# Designing a minibinder for an archaeal 5'-deoxynucleotidase

Target, a 5'-deoxynucleotidase from Archaea: MNIEADDEEERERLHKCLRLKKVVRAGWTRFPIENPESVAAHSWGMALTALLTCPPELDREKVITLALIHDLAEVIVGDITPFDGVSKEDKRVQEEQALAKILGNHPRSDELQSMWQEFEDRTTPEGEFVSDLDKLDMGLQAEIYEQDFNLNLDEFTISSHRLVKNPNLASLLKTF

Starting binder: MKKLSEEEIKEEVSKLLEGSSEKNEKFLKKAFEVFKKFVAEYYGFDGLTGESIEEALDFLDWYLS

Modelled complex:
Amino acid sequence: MNIEADDEEERERLHKCLRLKKVVRAGWTRFPIENPESVAAHSWGMALTALLTCPPELDREKVITLALIHDLAEVIVGDITPFDGVSKEDKRVQEEQALAKILGNHPRSDELQSMWQEFEDRTTPEGEFVSDLDKLDMGLQAEIYEQDFNLNLDEFTISSHRLVKNPNLASLLKTF
Amino acid sequence: MKKLSEEEIKEEVSKLLEGSSEKNEKFLKKAFEVFKKFVAEYYGFDGLTGESIEEALDFLDWYLS
């Protein structure tokens, strides 16, 4: 491979992004779940679900892009919880700065940051759909962990039912 | 510190679950027990005066995410 300044910068960016595979989803660490999923695994699950469930009136490429990047900042800031001493407002600022740092002067940097803001603000139907995918993935993953580890994770399923607004997505969650 | 009665918690949690995609009796009972436990624990901390049940439950949702 011919490594020039642009190639080296892209290589470094990809190294940073791919470390998302090592960022553990913090919500699972409270339970005896061996090798809990990474944020990258969660983002992949959302993208796969988007591929299978995105309705034709939505921009599927945009939905899948959002699924893949929505938590990318966590490679720098981690999966911030309410017990980390950070307000929701400060969390958002830290994530905005982290995403901007990761993307730098990549040709799609402004586009991807704008799409991320749409997700955070729920200003488009695609952003709303991805928000639902995020909470659906949590609930479905909890069902899998309940089976694999013989646990009671009802609080995740209950939260997903409360937060997923799209009825076609919510119908995929287990019932009680 | 304000301690909410079980009936006050139940009433507020029921209102917050009106928009839930699941509404059967078993779901509502489990949701009440989860929320009651968290809300009671949350209001047991010093410095939580004046917070609503809705705020406590939004905190829980963030905690789970």
């Amino acid at each position: 491979m011919n490594i020039e300044a642009d190639d080296e910068e892209e290589r470094e960016r990809l190294h940073k992004c791919l470390r998302l595979k090592k960022v553990v989803r913090a919500g699972w660490t409270r339970f005896p779940i061996e090798n809990p999923e990474s944020v990258a695994a969660h983002s992949w699950g959302m993208a796969l679900t988007a591929l299978l469930t995105c309705p034709p009136e939505l921009d599927r490429e945009k939905v899948i892009t959002l699924a893949l990047i929505h938590d990318l900042a966590e490679v720098i800031v981690g999966d911030i919880t309410p017990f980390d001493g950070v307000s929701k407002e400060d969390k958002r600022v830290q994530e905005e700065q982290a995403l901007a740092k990761i993307l730098g002067n990549h040709p799609r940097s402004d586009e991807l940051q704008s799409m991320w803001q749409e997700f955070e603000d729920r200003t488009t139907p695609e952003g709303e759909f991805v928000s639902d995918l995020d909470k659906l993935d949590m609930g479905l993953q909890a069902e899998i962990y309940e089976q694999d580890f013989n646990l009671n994770l009802d609080e995740f399923t209950i939260s997903s039912h409360r937060l997923v607004k799209n009825p076609n997505l919510a119908s995929l969650l287990k019932t009680f | 510190m304000k301690k909410l009665s079980e009936e006050e918690i139940k009433e507020e949690v029921s209102k917050l679950l009106e928009g839930s995609s699941e509404k059967n009796e078993k779901f509502l009972k489990k949701a009440f027990e989860v929320f009651k436990k968290f809300v009671a624990e949350y209001y047991g901390f010093d410095g939580l005066t004046g917070e609503s049940i809705e705020e406590a439950l939004d905190f829980l949702d963030w905690y789970l995410s």

All structures and effects on binding here are computed rather than measured, and may be mistaken.

## 1. L60M and Y63M

Problem: What happens when the binder's third helix takes L60M and Y63M?

Solution: The variant is predicted to bind better and becomes the parent, the design that subsequent swaps build on. M63 keeps the tyrosine's contacts with target R30, P82 and F83 but gives up its hydrogen bond to R30, which therefore seems dispensable. Position 60 has no consistent target contact before or after. The contacts do not explain the gain.

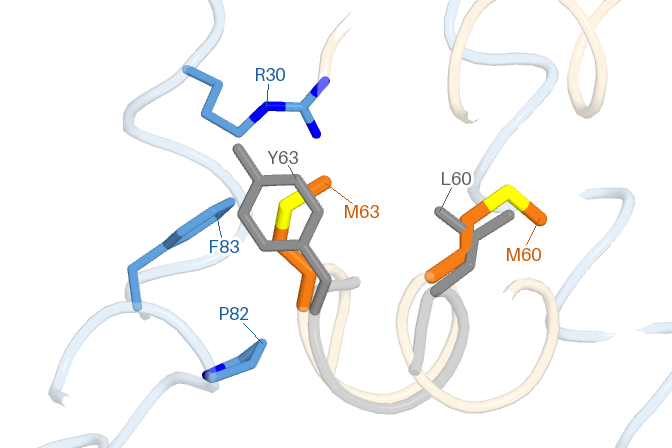
L60M and Y63M near target R30, P82 and F83, with old side chains gray, new ones orange and target residues blue. Only one of the repeated predictions is pictured each time, with dashes for its possible hydrogen bonds; a bond that most other predictions lack is treated as absent in the text.

## 2. K26Y

Problem: How does K26Y, in the second helix, affect binding?

Solution: The modelled interaction gets stronger, and Y26 is kept. Both side chains lie against target F176, but an aromatic ring may offer it more surface. Nearby, binder E22 gains contact with F176, while S20 and N24 gain hydrogen bonds to the target backbone at H161 and F176, respectively.

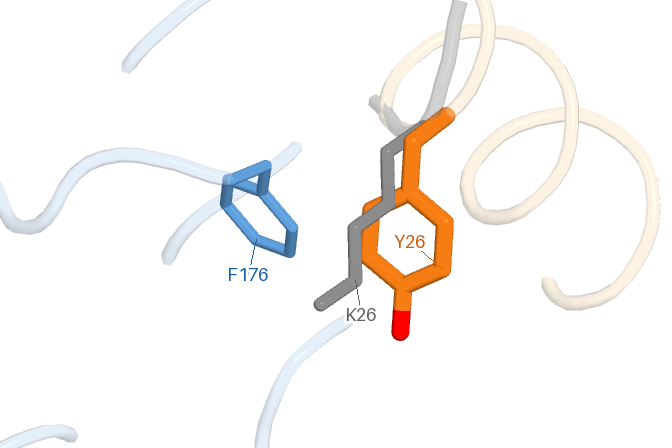
K26Y beside target F176.

## 3. L17Q and V34F

Problem: What follows from L17Q in the first helix and V34F in the second?

Solution: The variant is far less likely to bind, by the model, and the parent stays. In the parent, L17 rests against target R162, and V34 against E155 and I158. The variant cannot be placed reliably. A bulky ring at 34 may crowd the target helix, though the polar glutamine could also be responsible.

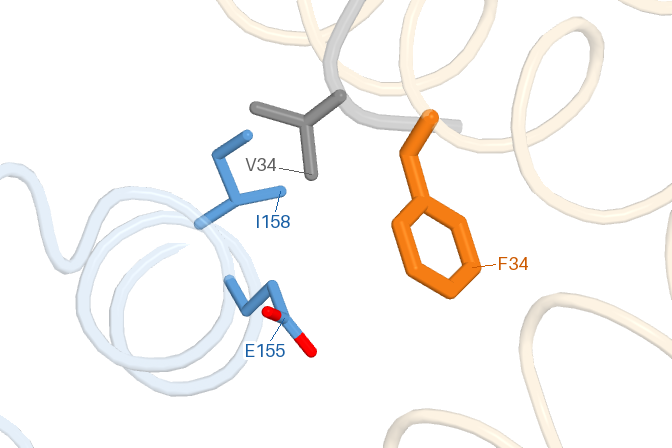
V34F with target E155 and I158.

## 4. D61E

Problem: Does lengthening a third-helix acid, with D61E, matter?

Solution: The swap is predicted to be deleterious and is dropped. E61 retains the salt bridge to target R162 and the contact with L163, but loses the hydrogen bond to S159. Binder Y42 also loses its bond to target R30. Aspartate's shorter reach probably lets it engage S159 and R162 together.

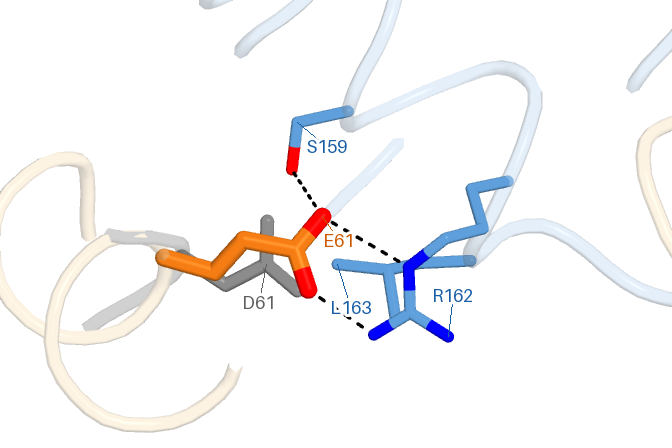
D61E with target S159, R162 and L163.

## 5. M63W and L64R

Problem: How does the third helix respond to M63W and L64R?

Solution: Predicted binding is much weaker, so the parent stands. W63 adds a contact with target T81. R64 forms a salt bridge with target E155, but brings its positive charge close to target R30. Binder W62 also loses its hydrogen bond to the target's I80 backbone. Repulsion, added bulk or both may outweigh the new bridge.

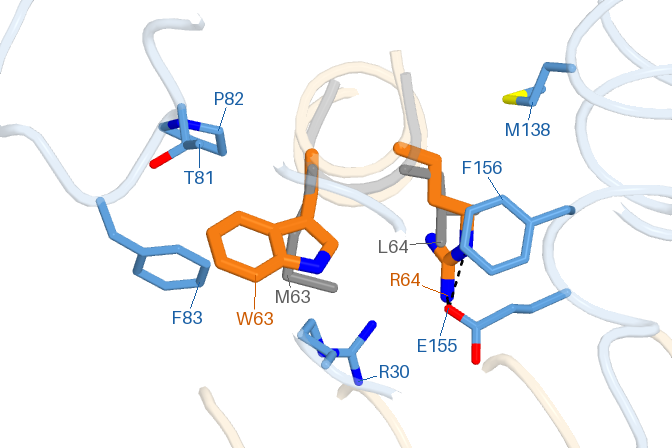
M63W and L64R among target R30, P82, F83 and E155.

## 6. S20A, F27L and F59P

Problem: What do S20A in the first loop, F27L in the second helix and F59P in the third do together?

Solution: They are predicted to be strongly deleterious and are discarded. No convincing bound arrangement emerges. Leucine offers less surface than the F27 ring, which touches target I158, H161 and F176. Proline may distort the helix where F59 meets target P82 and F83, and alanine lacks the hydroxyl with which S20 can bond to H161's backbone. The effects cannot be separated.

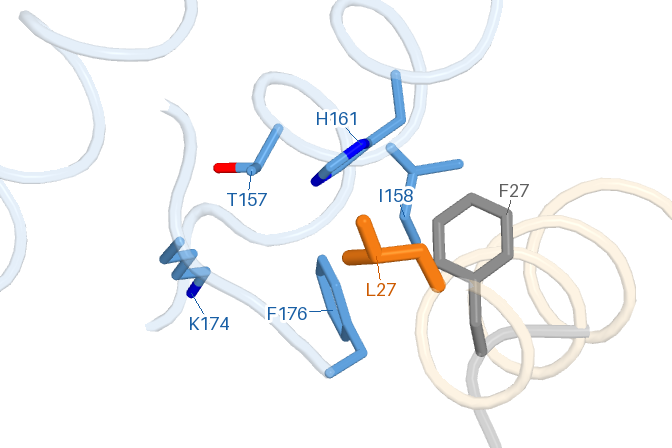
F27L with target I158, H161 and F176, the variant laid onto the parent's pose.

## 7. E22S, N24S, Y26K and M63Y

Problem: What if the loop swaps E22S and N24S accompany the reversions Y26K and M63Y?

Solution: This variant is predicted to bind far worse, leaving the parent in place. Positions 22 and 24 lose their hold on target F176, and binder S20 loses its bond to target H161. K26 still touches F176, while Y63 touches target R30 without regaining its hydrogen bond. A looser loop may contribute, but no swap is isolated.

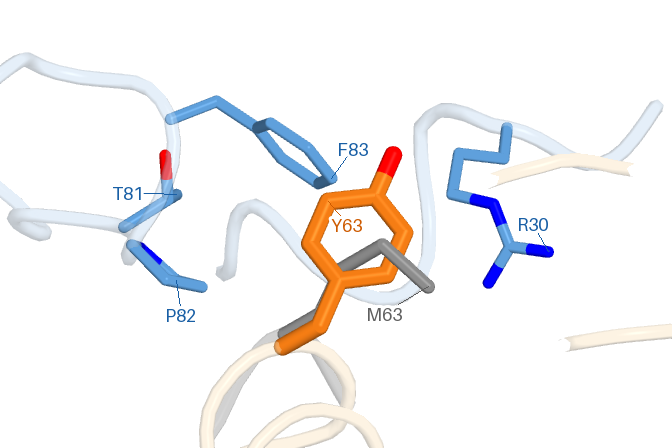
M63Y with target R30, T81, P82 and F83.

## 8. S20Y and L64I

Problem: How do S20Y in the loop and L64I in the third helix fare?

Solution: Binding becomes far less likely, by the model, and neither is kept. The variant's position on the target is uncertain. Tyrosine may be too large beside target H161, or isoleucine's branching near the backbone may fit poorly where L64 meets target E155 and F156.

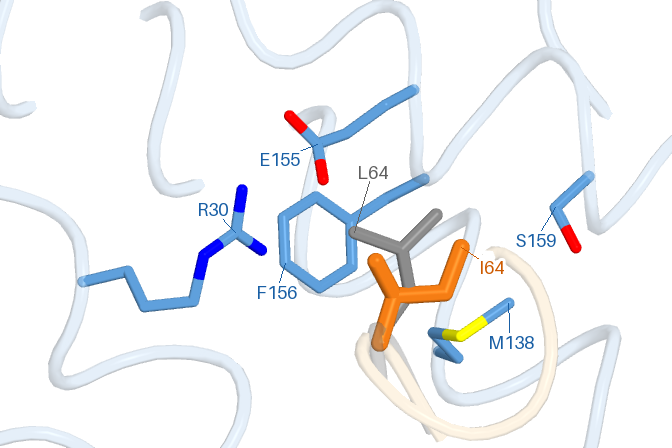
L64I near target R30, E155, F156 and S159.

## 9. Y42F and F59N

Problem: What is the effect of Y42F in the second helix with F59N in the third?

Solution: The pair is predicted to be beneficial and enters the parent. F42 trades a hydrogen bond to target R30 for close contact with it, and still touches F83. N59 keeps target P82, but it and M63 leave F83. Binder F38 and Y43 now reach F83, and E41 forms a salt bridge with R30. Removing the ring at 59 may make room for this regrouping.

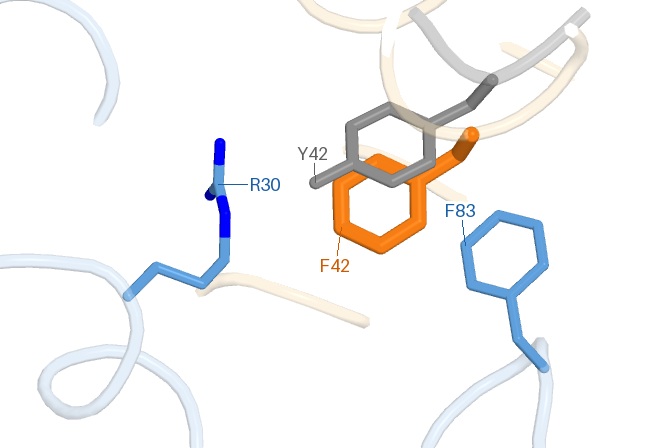
Y42F with target R30 and F83.

## 10. Y26K, K30H, V34A and L64N

Problem: What comes of Y26K, K30H and V34A in the second helix, plus L64N in the third?

Solution: The variant is predicted to bind more tightly, and all four swaps carry forward. N64 keeps leucine's contacts with target E155 and F156 while adding hydrogen bonds to R30, E155 and S159. A neutral amide, both donor and acceptor, plausibly suits this mix of charges, though credit cannot be assigned.

Binder H30 replaces a salt bridge to target D154 with a hydrogen bond, and A34 touches D154 and E155 while leaving I158. K26 still meets target F176, so tyrosine there appears optional.

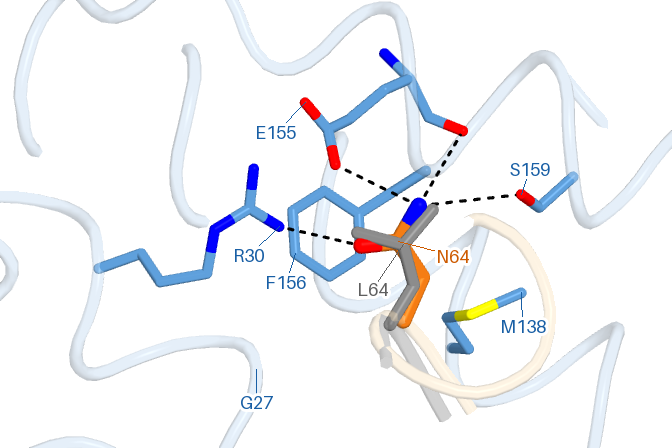
L64N among target R30, E155, F156 and S159.

## 11. M60F

Problem: What does M60F do in the third helix?

Solution: The modelled interaction gets much weaker, so M60 stays. Methionine now touches target E155, and phenylalanine reaches I158 as well. Binder D58 gains a salt bridge to target K88, but binder E22, H30 and F38 lose contacts with T175, D154 and R30, respectively. The rigid ring may push its neighbors out of place.

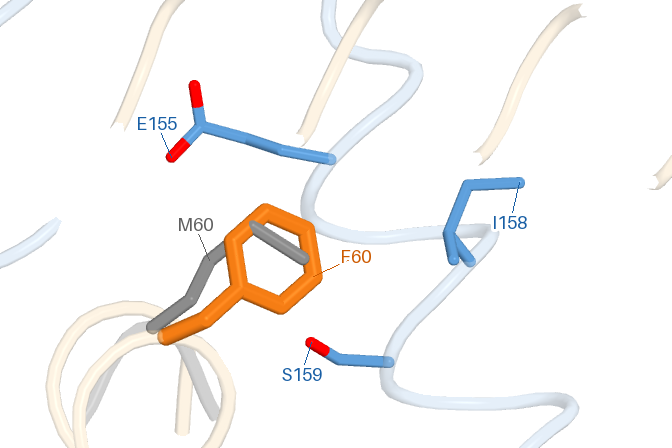
M60F near target E155, I158 and S159.

## 12. S20A, N24S and G44D

Problem: How do the loop swaps S20A, N24S and G44D affect the parent?

Solution: Together they are predicted to bind better, and they are adopted. Position 20 shifts from target R162 to H161, and binder E22 gains a hydrogen bond to the target's F176 backbone. Positions 24 and 44 make no lasting target contact before or after, so any effect may come through loop shape. S20A and N24S, both seen in discarded variants, are evidently tolerated here.

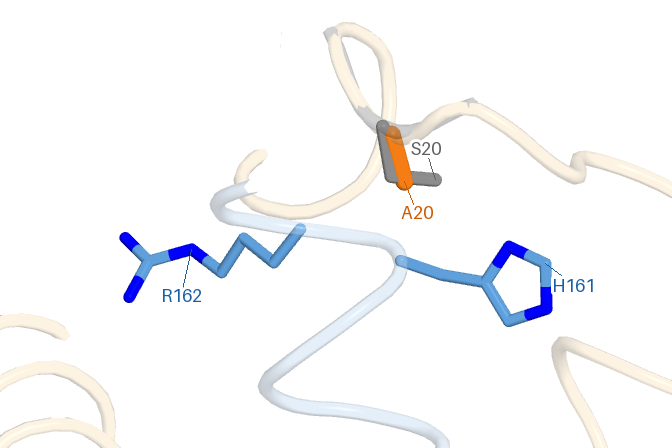
S20A with target H161 and R162.

## 13. E41F, D61V and N64E

Problem: What happens with E41F in the second helix and D61V and N64E in the third?

Solution: The set is predicted to be highly deleterious and is rejected. The binder shifts on the target. F41 only grazes target R30, losing the salt bridge. V61 touches target K135, M138 and L163 but cannot bond to S159 or R162. E64 loses asparagine's hydrogen bonds and merely brushes target K91 and K135. Losing these polar anchors together probably unseats the binder.

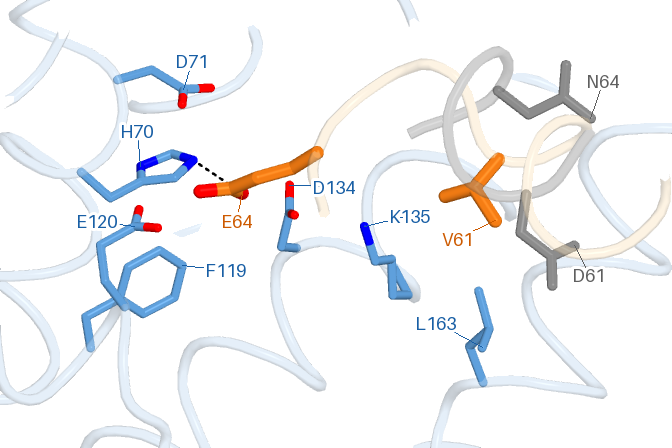
D61V and N64E with target D134, K135 and L163, the old binder laid onto the new pose.

## 14. E41R and F42L

Problem: What results from E41R and F42L, at the end of the second helix?

Solution: The variant is predicted to bind more weakly and is set aside. R41 replaces the salt bridge to target R30 with a nearby like charge. L42 keeps target F83 but no longer reaches R30. Either loss could explain the decline.

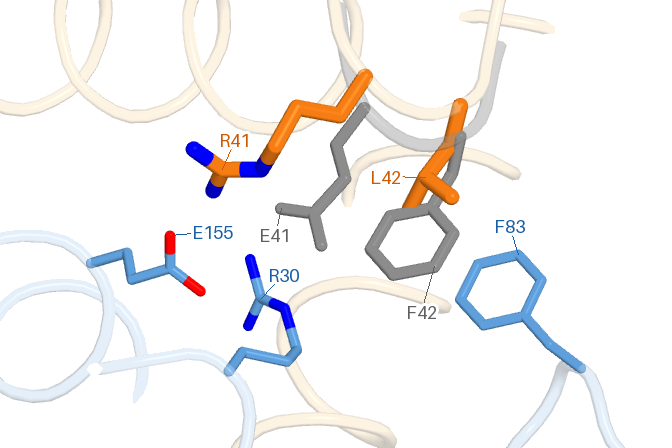
E41R and F42L with target R30, F83 and E155.

## 15. M60K and S65I

Problem: How does the binder respond to M60K in the third helix and S65I at its C-terminus?

Solution: It is predicted to bind much worse, and the parent remains. The model finds no dependable placement. Isoleucine lacks the hydroxyl that S65 uses to bond to target K135, and lysine may put a charge in a confined space, despite target E155 nearby. Both explanations are tentative.

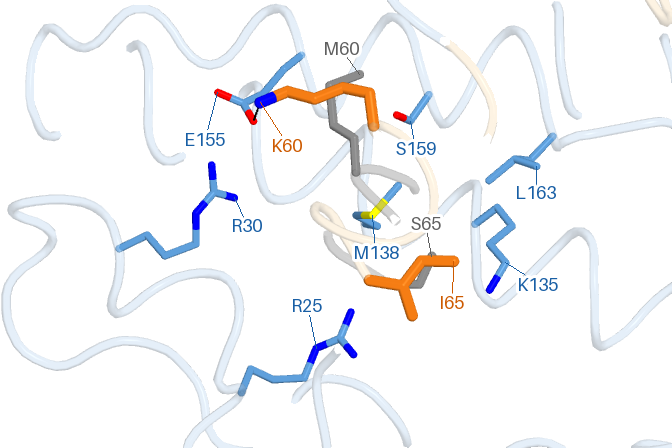
M60K and S65I near target R25, K135 and E155.

## What this target wants

The best design is variant 12, which has a confidently modelled interface and is predicted to bind far better than the start.

Final binder: MKKLSEEEIKEEVSKLLEGASEKSEKFLKHAFEAFKKFVAEFYDFDGLTGESIEEALDNMDWMNS

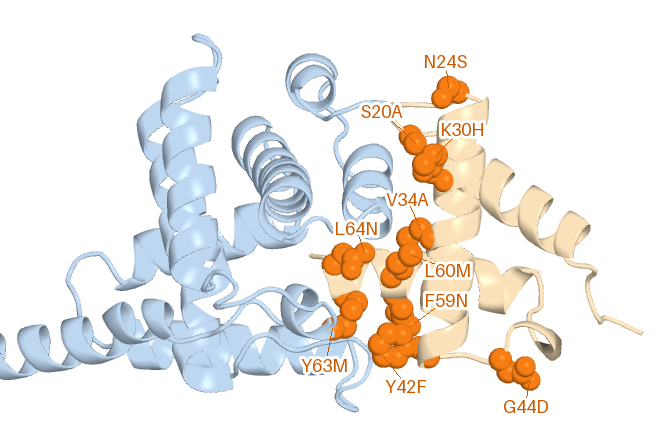
The final complex, with the target pale blue, the binder pale orange and side chains that differ from the start as orange spheres.

The predictions favor short polar side chains near the binder's C-terminus: D61 for target S159 and R162, N64 for R30, E155 and S159, and S65 for K135. Target R30 also pairs well with an acid at binder position 41.

The favored design surrounds target F83 with binder F38, F42, Y43 and M63, while W62 lies along target I80 to P82. Binder F27 covers target I158, H161 and F176, supported by S21's hydrogen bonds to H161 and H30's to D154. Small residues fit at 20 and 34, and flexible methionine at 60.

The predictions argue most directly against glutamate at 61 and phenylalanine at 60. Combined swaps also caution against positive charge near target R30, large rings at 20 or 34, and proline within the third helix.